The target is a DUF3303 domain-containing protein.

Target sequence: MPKFLLKWKVNPQMMPTNPEECMKLLQSMNEEAKSLLDSGLILDWGEYCDGSGGYTTCEGDDITELHASLIKWWPYVEFDAKPVLTIDQVIRSTGAVAEMKSK

Starting nanobody, numbered sequentially along the chain: QVQLVEYGGGSVQAGGYLRLSCVASGSTRRIYEMGWYRQAPGKERELVASITIGGITNYADSVKGRFTISRDNAKNTVYLQMNSLKPEDTAVYYCAAELFFKPIRYYWGQGTQVTVSS

Backbone model:
């Protein structure tokens, strides 16, 4: 199943202006992420140390469904989504290219 | 695939209560969100309440404070406690499930009738 690196960023202009409301929303988002990680629905999760955003890694086999999953959060959360290769996949690809060049 | 079976529908008088449950079976590992929709005769199907695997809930304005959704992830079961029922709550109630990263495809139960008489 294809693997994706998703970089996320909460849009600060769309957050509640009340600090208590904002903290409750952030706490619920964190609980959601914890549950996704614990259930195995996402593979990894991290937040940058400055709080500016973070990443998650996950698997998906339908790019239209993935797109819908990400844009339903717009404009509150923005995503950068990239398909990624495992190290074994990279070794196979670069090894094939090296053989092509030695001919 | 996912199959959903609803329980707990029936007839009650206004001011009464009902508790619905929905059990998911089949390929349930990827279920992200479960919820309840309803459809009255001549009306479009509308969201009543939903709950994510992390416990984030969403309620229609018409049921806030009267209905409570809850979920047992270990049993793949979602519950709807319906209090202070009104005749306008009369509808067929459908269980729904959304798989993670597949928000376009929903799984639906067959529905259970709820009738609230004045």
């Amino acid at each position: 199943m294809p693997k994706f690196l998703l970089k996320w960023k909460v849009n600060p202009q769309m957050m509640p202006t009340n600090p208590e409301e904002c903290m409750k929303l952030l706490q619920s988002m964190n609980e959601e992420a914890k549950s996704l990680l614990d259930s195995g629905l996402i593979l990894d999760w991290g937040e940058y140390c400055d709080g500016s955003g973070g990443y998650t890694t996950c698997e998906g086999d339908d790019i239209t469904e993935l797109h819908a999953s990400l844009i339903k959060w717009w404009p509150y959360v923005e995503f950068d989504a990239k398909p990624v290769l495992t190290i074994d996949q990279v070794i196979r690809s670069t090894g094939a290219v090296a053989e092509m060049k030695s001919k | 695939q996912v199959q959903l079976v609803e329980y707990g529908g029936g007839s009650v008088q206004a001011g009464g209560y009902l508790r619905l449950s929905c059990v998911a079976s089949g390929s349930t590992r990827r279920i992200y969100e479960m919820g309840w929709y309803r459809q009255a005769p001549g009306k479009e199907r509308e969201l009543v309440a939903s709950i994510t695997i992390g416990g984030i809930t969403n309620y229609a304005d018409s049921v806030k404070g009267r209905f409570t959704i809850s979920r047992d992830n270990a049993k793949n079961t979602v519950y709807l406690q319906m209090n202070s029922l009104k005749p306008e709550d009369t509808a067929v109630y459908y269980c729904a499930a959304e798989l993670f990263f597949k928000p376009i495809r929903y799984y639906w139960g067959q529905g259970t009738q709820v009738t609230v008489s004045s």

All structures and changes in binding described here are predicted, not measured.

## Step 1: Phe101Leu

The Phe101Leu variant is predicted to bind better and becomes the parent, the design on which the next substitution is made. In the binder's CDR3, Phe101 lies against target Leu6, Cys58, Leu66 and Ser69. Leucine keeps only Cys58 and Leu66, while binder Arg30 gains a hydrogen bond to the backbone of target Glu59. A smaller hydrophobic group may seat more easily here, despite touching less.

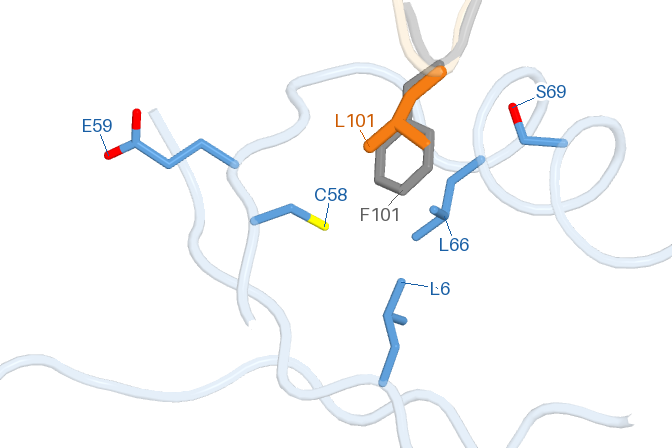
Phe101Leu near target Leu6, Cys58, Leu66 and Ser69, with the old side chain gray, the new one orange and target residues blue. Throughout, dashed lines are the polar contacts of just the one model drawn; the text goes by what most predictions agree on, which may be fewer bonds.

## Step 2: Ile31Gly

The predicted effect of Ile31Gly on binding is unfavorable. This CDR1 isoleucine only grazes target Leu41, and glycine makes no lasting contact. Binder Tyr32 stops packing against target Glu32, although binder Ile56 and Ile104 pick up target Ser28 and Thr64, respectively. Glycine's flexibility may loosen the loop.

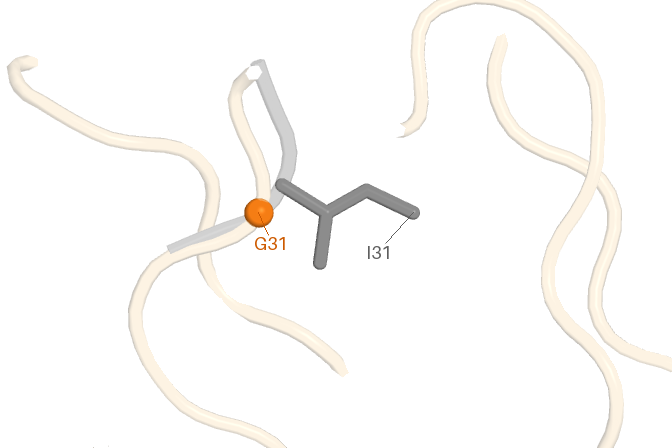
Ile31Gly, with no target residue close enough to draw.

## Step 3: Leu101Tyr

We expect Leu101Tyr to weaken binding greatly. Leucine rests on target Cys58 and Leu66, whereas the tyrosine variant has no reliable modelled placement. Since phenylalanine was accommodated, the likely difficulty is the hydroxyl, which lengthens the ring and is costly to bury without a partner.

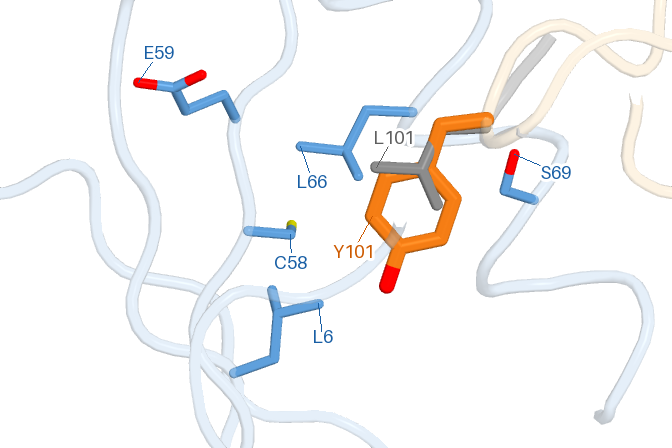
Leu101Tyr near target Leu6, Cys58, Leu66 and Ser69.

## Step 4: Leu101Ile

The Leu101Ile variant is predicted to bind worse and is dropped. Both isomers touch target Cys58 and Leu66, so the contacts do not explain the difference. Isoleucine branches closer to the backbone, which may suit this loop or hydrophobic patch less well.

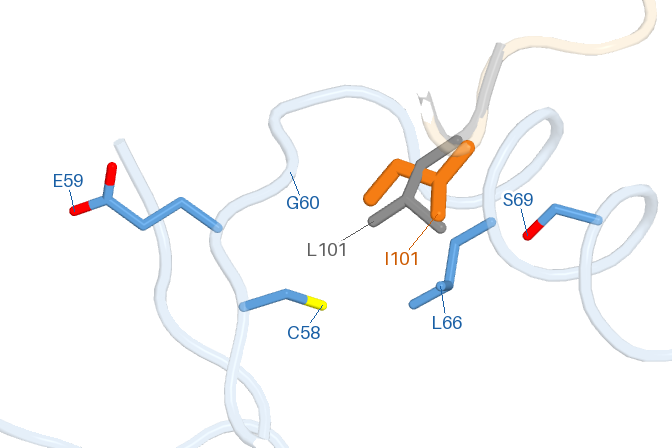
Leu101Ile near target Cys58, Leu66 and Ser69.

## Step 5: Arg30Leu

The computed effect of Arg30Leu on binding is essentially nil, so arginine stays. In CDR1, Arg30 lies along target Leu41 and hydrogen-bonds to the backbone of target Glu59. Leucine loses that bond and only brushes Leu41, while binder Ile104 gains contact with target Thr64. The bond appears dispensable, so it is a doubtful explanation for step 1.

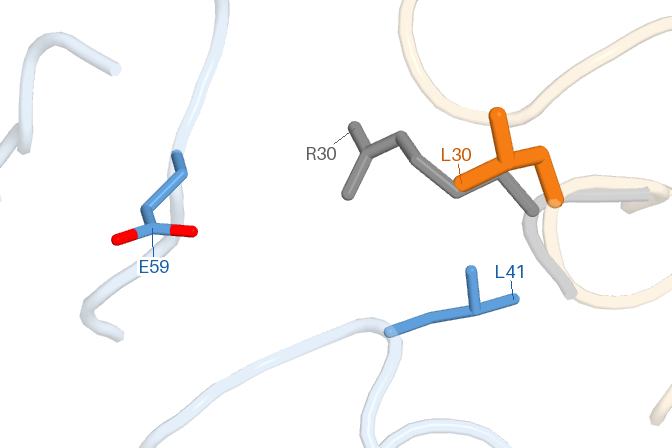
Arg30Leu beside target Leu41 and Glu59.

## Step 6: Ile53Val

We expect Ile53Val to leave binding about the same, and the parent stands. Shortening this CDR2 side chain moves its contact from target Leu36 to Leu41. Binder Arg30 leaves Leu41, and binder Thr52 and Gly54 lose their hydrogen bonds to target Glu32. This edge of the interface seems able to rearrange at little net cost.

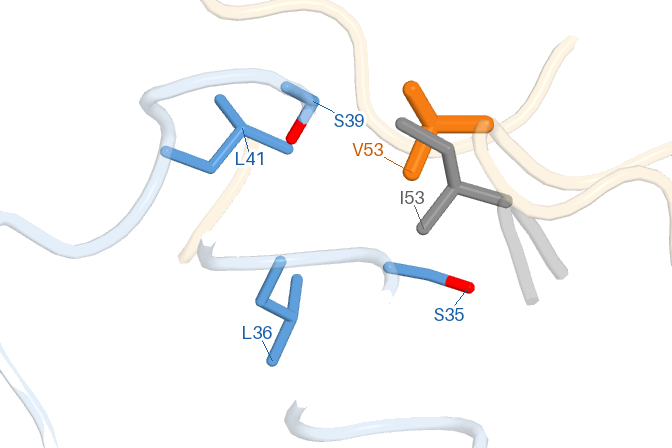
Ile53Val near target Ser35, Leu36 and Leu41.

## Step 7: Tyr32Trp

The Tyr32Trp variant shows no predicted gain or loss and is not kept. In CDR1, binder Tyr32 hydrogen-bonds to target Glu32 and packs against both that residue and Leu36. Tryptophan, also a hydrogen-bond donor, preserves the bond but rests on target Lys72 instead. Binder Ile56 also reaches target Ser28. The exchange appears roughly even.

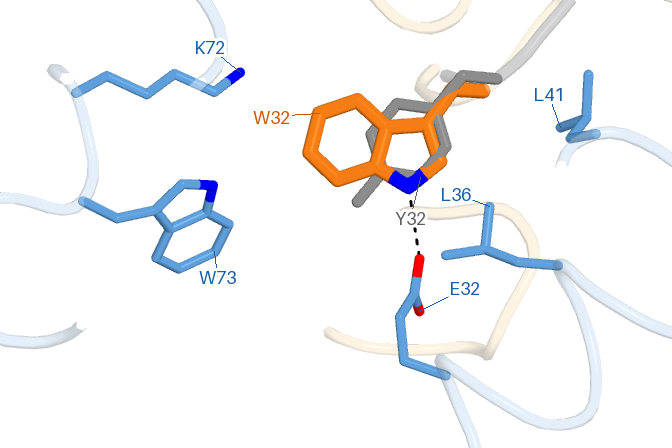
Tyr32Trp near target Glu32, Leu36 and Lys72.

## Step 8: Tyr32Ser

The predicted effect of Tyr32Ser is likewise neutral, so tyrosine stays. Serine gives up the contacts with target Glu32 and Leu36 and only skims Leu41, while binder Ile56 again meets target Ser28. Evidently the model requires neither the ring nor its hydrogen bond.

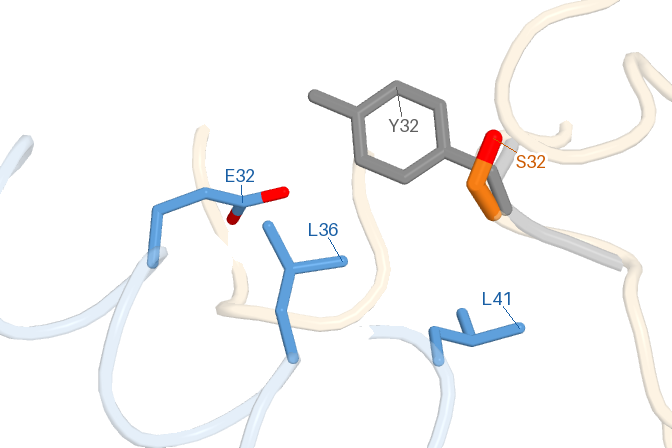
Tyr32Ser near target Glu32, Leu36 and Leu41.

## Step 9: Pro103Met

We expect Pro103Met to weaken binding. This CDR3 proline sits against Glu65, Ala68 and Ser69 on a target helix. Methionine keeps the latter two, reaches target Lys72 and makes a backbone hydrogen bond to Glu65. These additions may not repay the loss of proline's ring, which restricts the backbone and could preshape the loop.

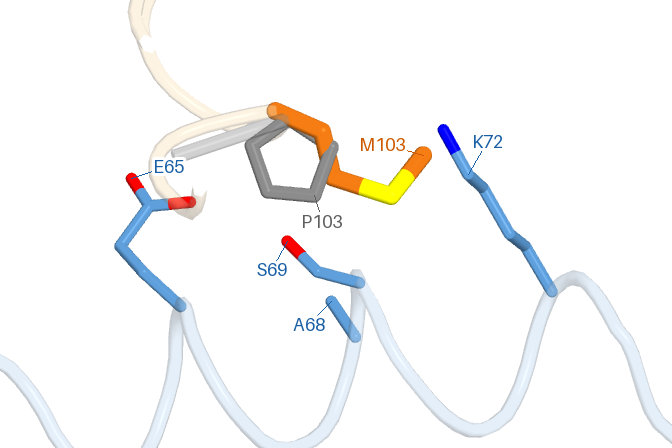
Pro103Met against target Glu65, Ala68, Ser69 and Lys72.

## Step 10: Pro103His

The Pro103His variant is predicted to bind far worse and is dropped. Histidine makes the same contacts as methionine and adds hydrogen bonds to target Ser69 and Lys72, but binder Arg105 loses its backbone bond to target Glu65. Both replacements suggest that loop shape matters more here than extra contacts.

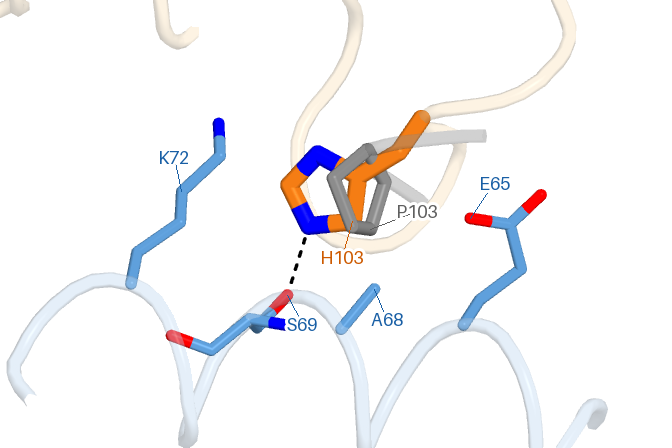
Pro103His against target Glu65, Ala68, Ser69 and Lys72.

## Step 11: Tyr32Gln

The computed effect of Tyr32Gln on binding is unfavorable. Glutamine loses the hydrogen bond to target Glu32 and has only marginal contact with it and Leu36, while binder Phe100 gains target Cys58. Serine gave up the same tyrosine interactions without penalty, so the contacts leave this result unexplained.

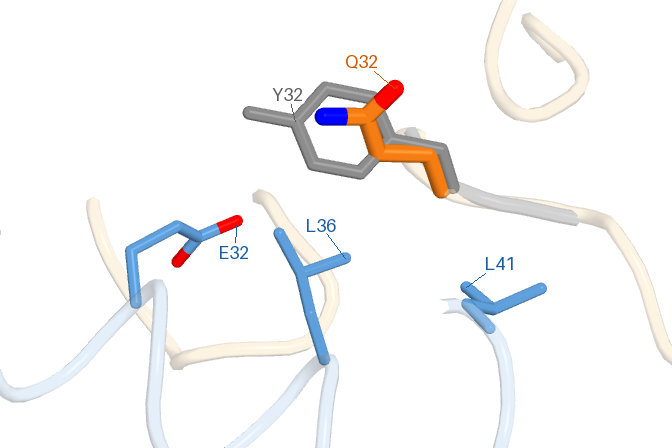
Tyr32Gln near target Glu32, Leu36 and Leu41.

## Step 12: Glu98Pro

We expect Glu98Pro to weaken binding severely. In CDR3, Glu98 forms a salt bridge with target Lys72, and with proline the complex cannot be modelled confidently. Proline removes both the charge and a backbone hydrogen-bond donor, and may distort the loop. This step cannot separate those effects.

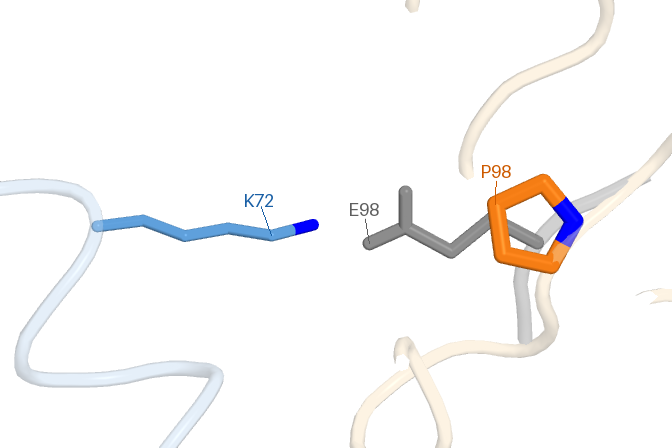
Glu98Pro opposite target Lys72.

## Step 13: Tyr106Leu

The Tyr106Leu variant is predicted to bind better and becomes the parent. Neither side chain at this CDR3 position stays in contact with the target, so the interface offers no direct explanation. Leucine may help support the neighboring stretch of loop that does touch it.

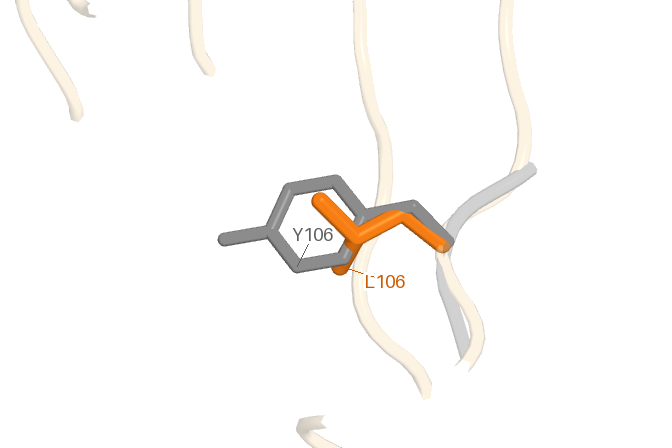
Tyr106Leu, with no target residue close enough to draw.

## Step 14: Gly54Lys

The predicted effect of Gly54Lys on binding is unfavorable. In CDR2, the backbone of Gly54 hydrogen-bonds to target Glu32. Lysine trades this for contact with target Glu31 and Ser35, including a salt bridge to Glu31. Binder Thr52 loses both its bond and its packing with target Glu32, and binder Arg30 leaves target Leu41. Similar bonds were lost harmlessly in step 6, so the cost may lie in fitting a side chain where glycine allows a close approach.

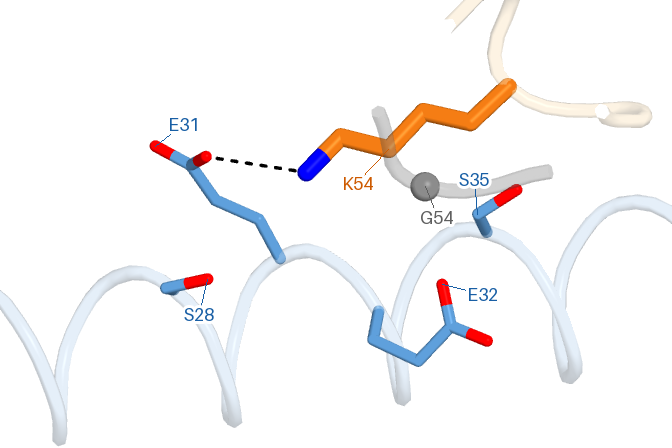
Gly54Lys near target Glu31, Glu32 and Ser35.

## Step 15: Gly54Glu

We expect Gly54Glu to weaken binding sharply. No dependable bound arrangement emerges to replace the one in which glycine bonds to target Glu32. Glutamate probably adds charge repulsion to the crowding, since target Glu31 and Glu32 are both acidic. That would explain why it fares worse than lysine.

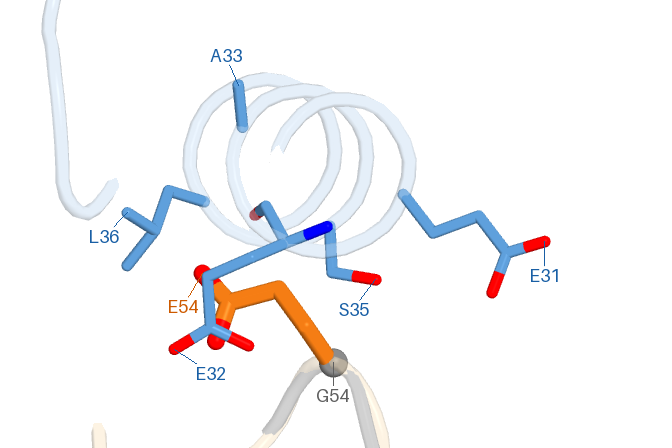
Gly54Glu, with the variant laid onto the parent's pose near target Glu31, Glu32 and Ser35.

## Step 16: Lys102Leu

The Lys102Leu variant is predicted to bind far worse and is dropped. In CDR3, Lys102 forms a salt bridge with target Asp61 and lies against target Glu65, whereas leucine touches only target Met1. Binder Glu98 loses its bridge to target Lys72 and ends up near the like-charged Glu65. Binder Thr52 and Pro103 also lose packing, although binder Tyr32 finds target Leu41 and binder Ile56 finds target Trp73. The positive charge seems to hold the loop in register on this acidic surface.

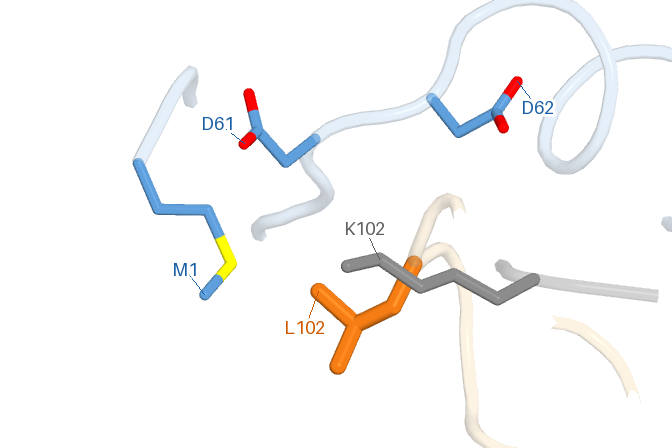
Lys102Leu near target Met1, Asp61 and Asp62, with the parent laid onto the new pose.

## Step 17: Ile31Leu

The computed effect of Ile31Leu on binding is favorable, and this variant becomes the parent. Both residues make only glancing contact with target Leu41, which does not explain the gain. Leucine may better support the conformation of CDR1.

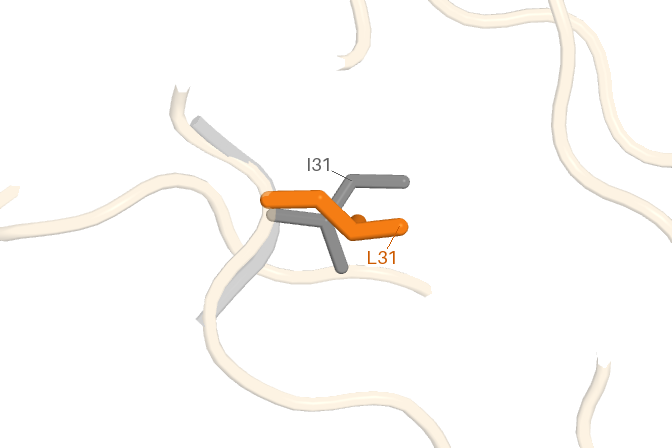
Ile31Leu, with no target residue close enough to draw.

## Step 18: Leu31Arg

We expect Leu31Arg to weaken binding. Arginine grazes target Leu41 just as leucine does, and binder Ile56 gains target Ser28. However, binder Arg30 loses a contact with target Met1 and its bond to the target's Glu59 backbone. That bond was dispensable in step 5, so these losses may be signs of a wider disturbance in CDR1.

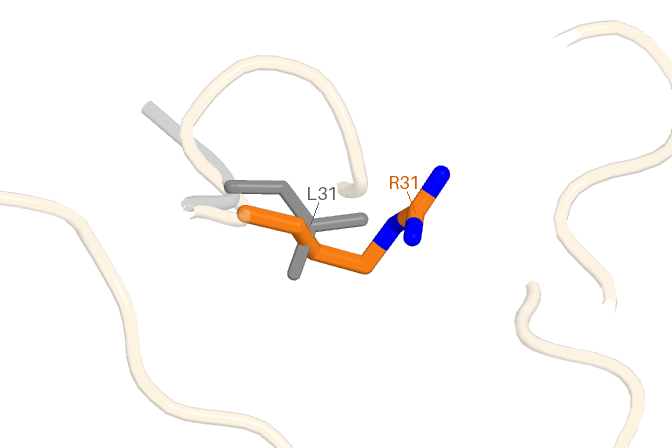
Leu31Arg, with no target residue close enough to draw.

## Step 19: Phe100Ile

The Phe100Ile variant is predicted to bind worse and is dropped. In CDR3, Phe100 spans target Leu36, Leu41 and Ile42. Isoleucine reaches only Leu41, and binder Arg30 loses contact with target Met1. The broad ring probably covers this hydrophobic patch in a way the smaller side chain cannot.

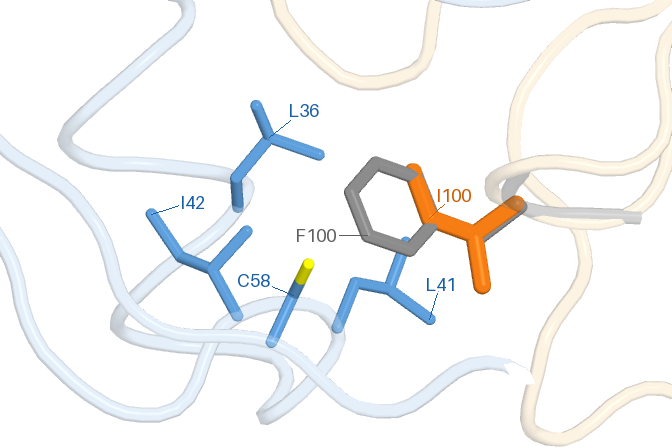
Phe100Ile near target Leu36, Leu41 and Ile42.

## What the target asks of a binder

The best design carries Phe101Leu, Tyr106Leu and Ile31Leu. It has a confidently modelled interface and is predicted to bind far better than the starting nanobody.

Final sequence: QVQLVEYGGGSVQAGGYLRLSCVASGSTRRLYEMGWYRQAPGKERELVASITIGGITNYADSVKGRFTISRDNAKNTVYLQMNSLKPEDTAVYYCAAELFLKPIRLYWGQGTQVTVSS

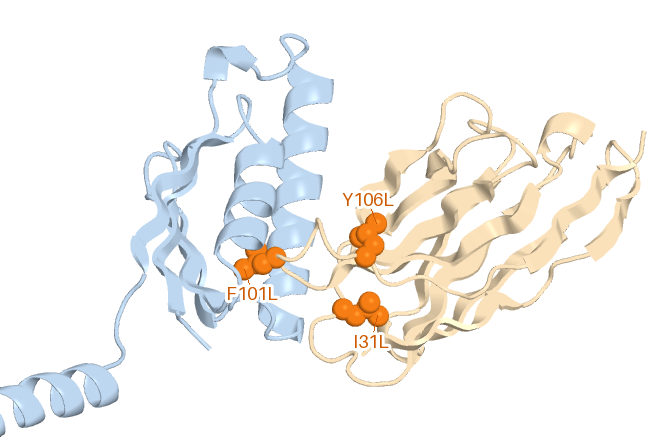
The final complex, with the target pale blue, the binder pale orange and side chains that differ from the start as orange spheres.

The predictions favor an interface carried mainly by CDR3. They prefer a broad hydrophobic ring at binder position 100, over target Leu36, Leu41 and Ile42, and leucine at 101, against target Cys58 and Leu66. Beside these, binder Lys102 pairs with target Asp61, and binder Glu98 with target Lys72. Binder Pro103 appears to shape the loop along the target helix, where the backbones of binder Ile104 and Arg105, neither of them varied here, bond to target Glu65.

Outside this core, the predictions favor glycine at binder position 54, and leucine at 31 and 106 despite little or no direct contact. Binder positions 30, 32 and 53 tolerate some change, though not glutamine at 32.

The models argue most strongly against tyrosine at 101, histidine at 103, proline at 98, replacing the charge at 102 with leucine, and an acidic side chain at 54 facing the target's glutamates. Across these steps, they favor good fit and matched charges over simply adding contacts.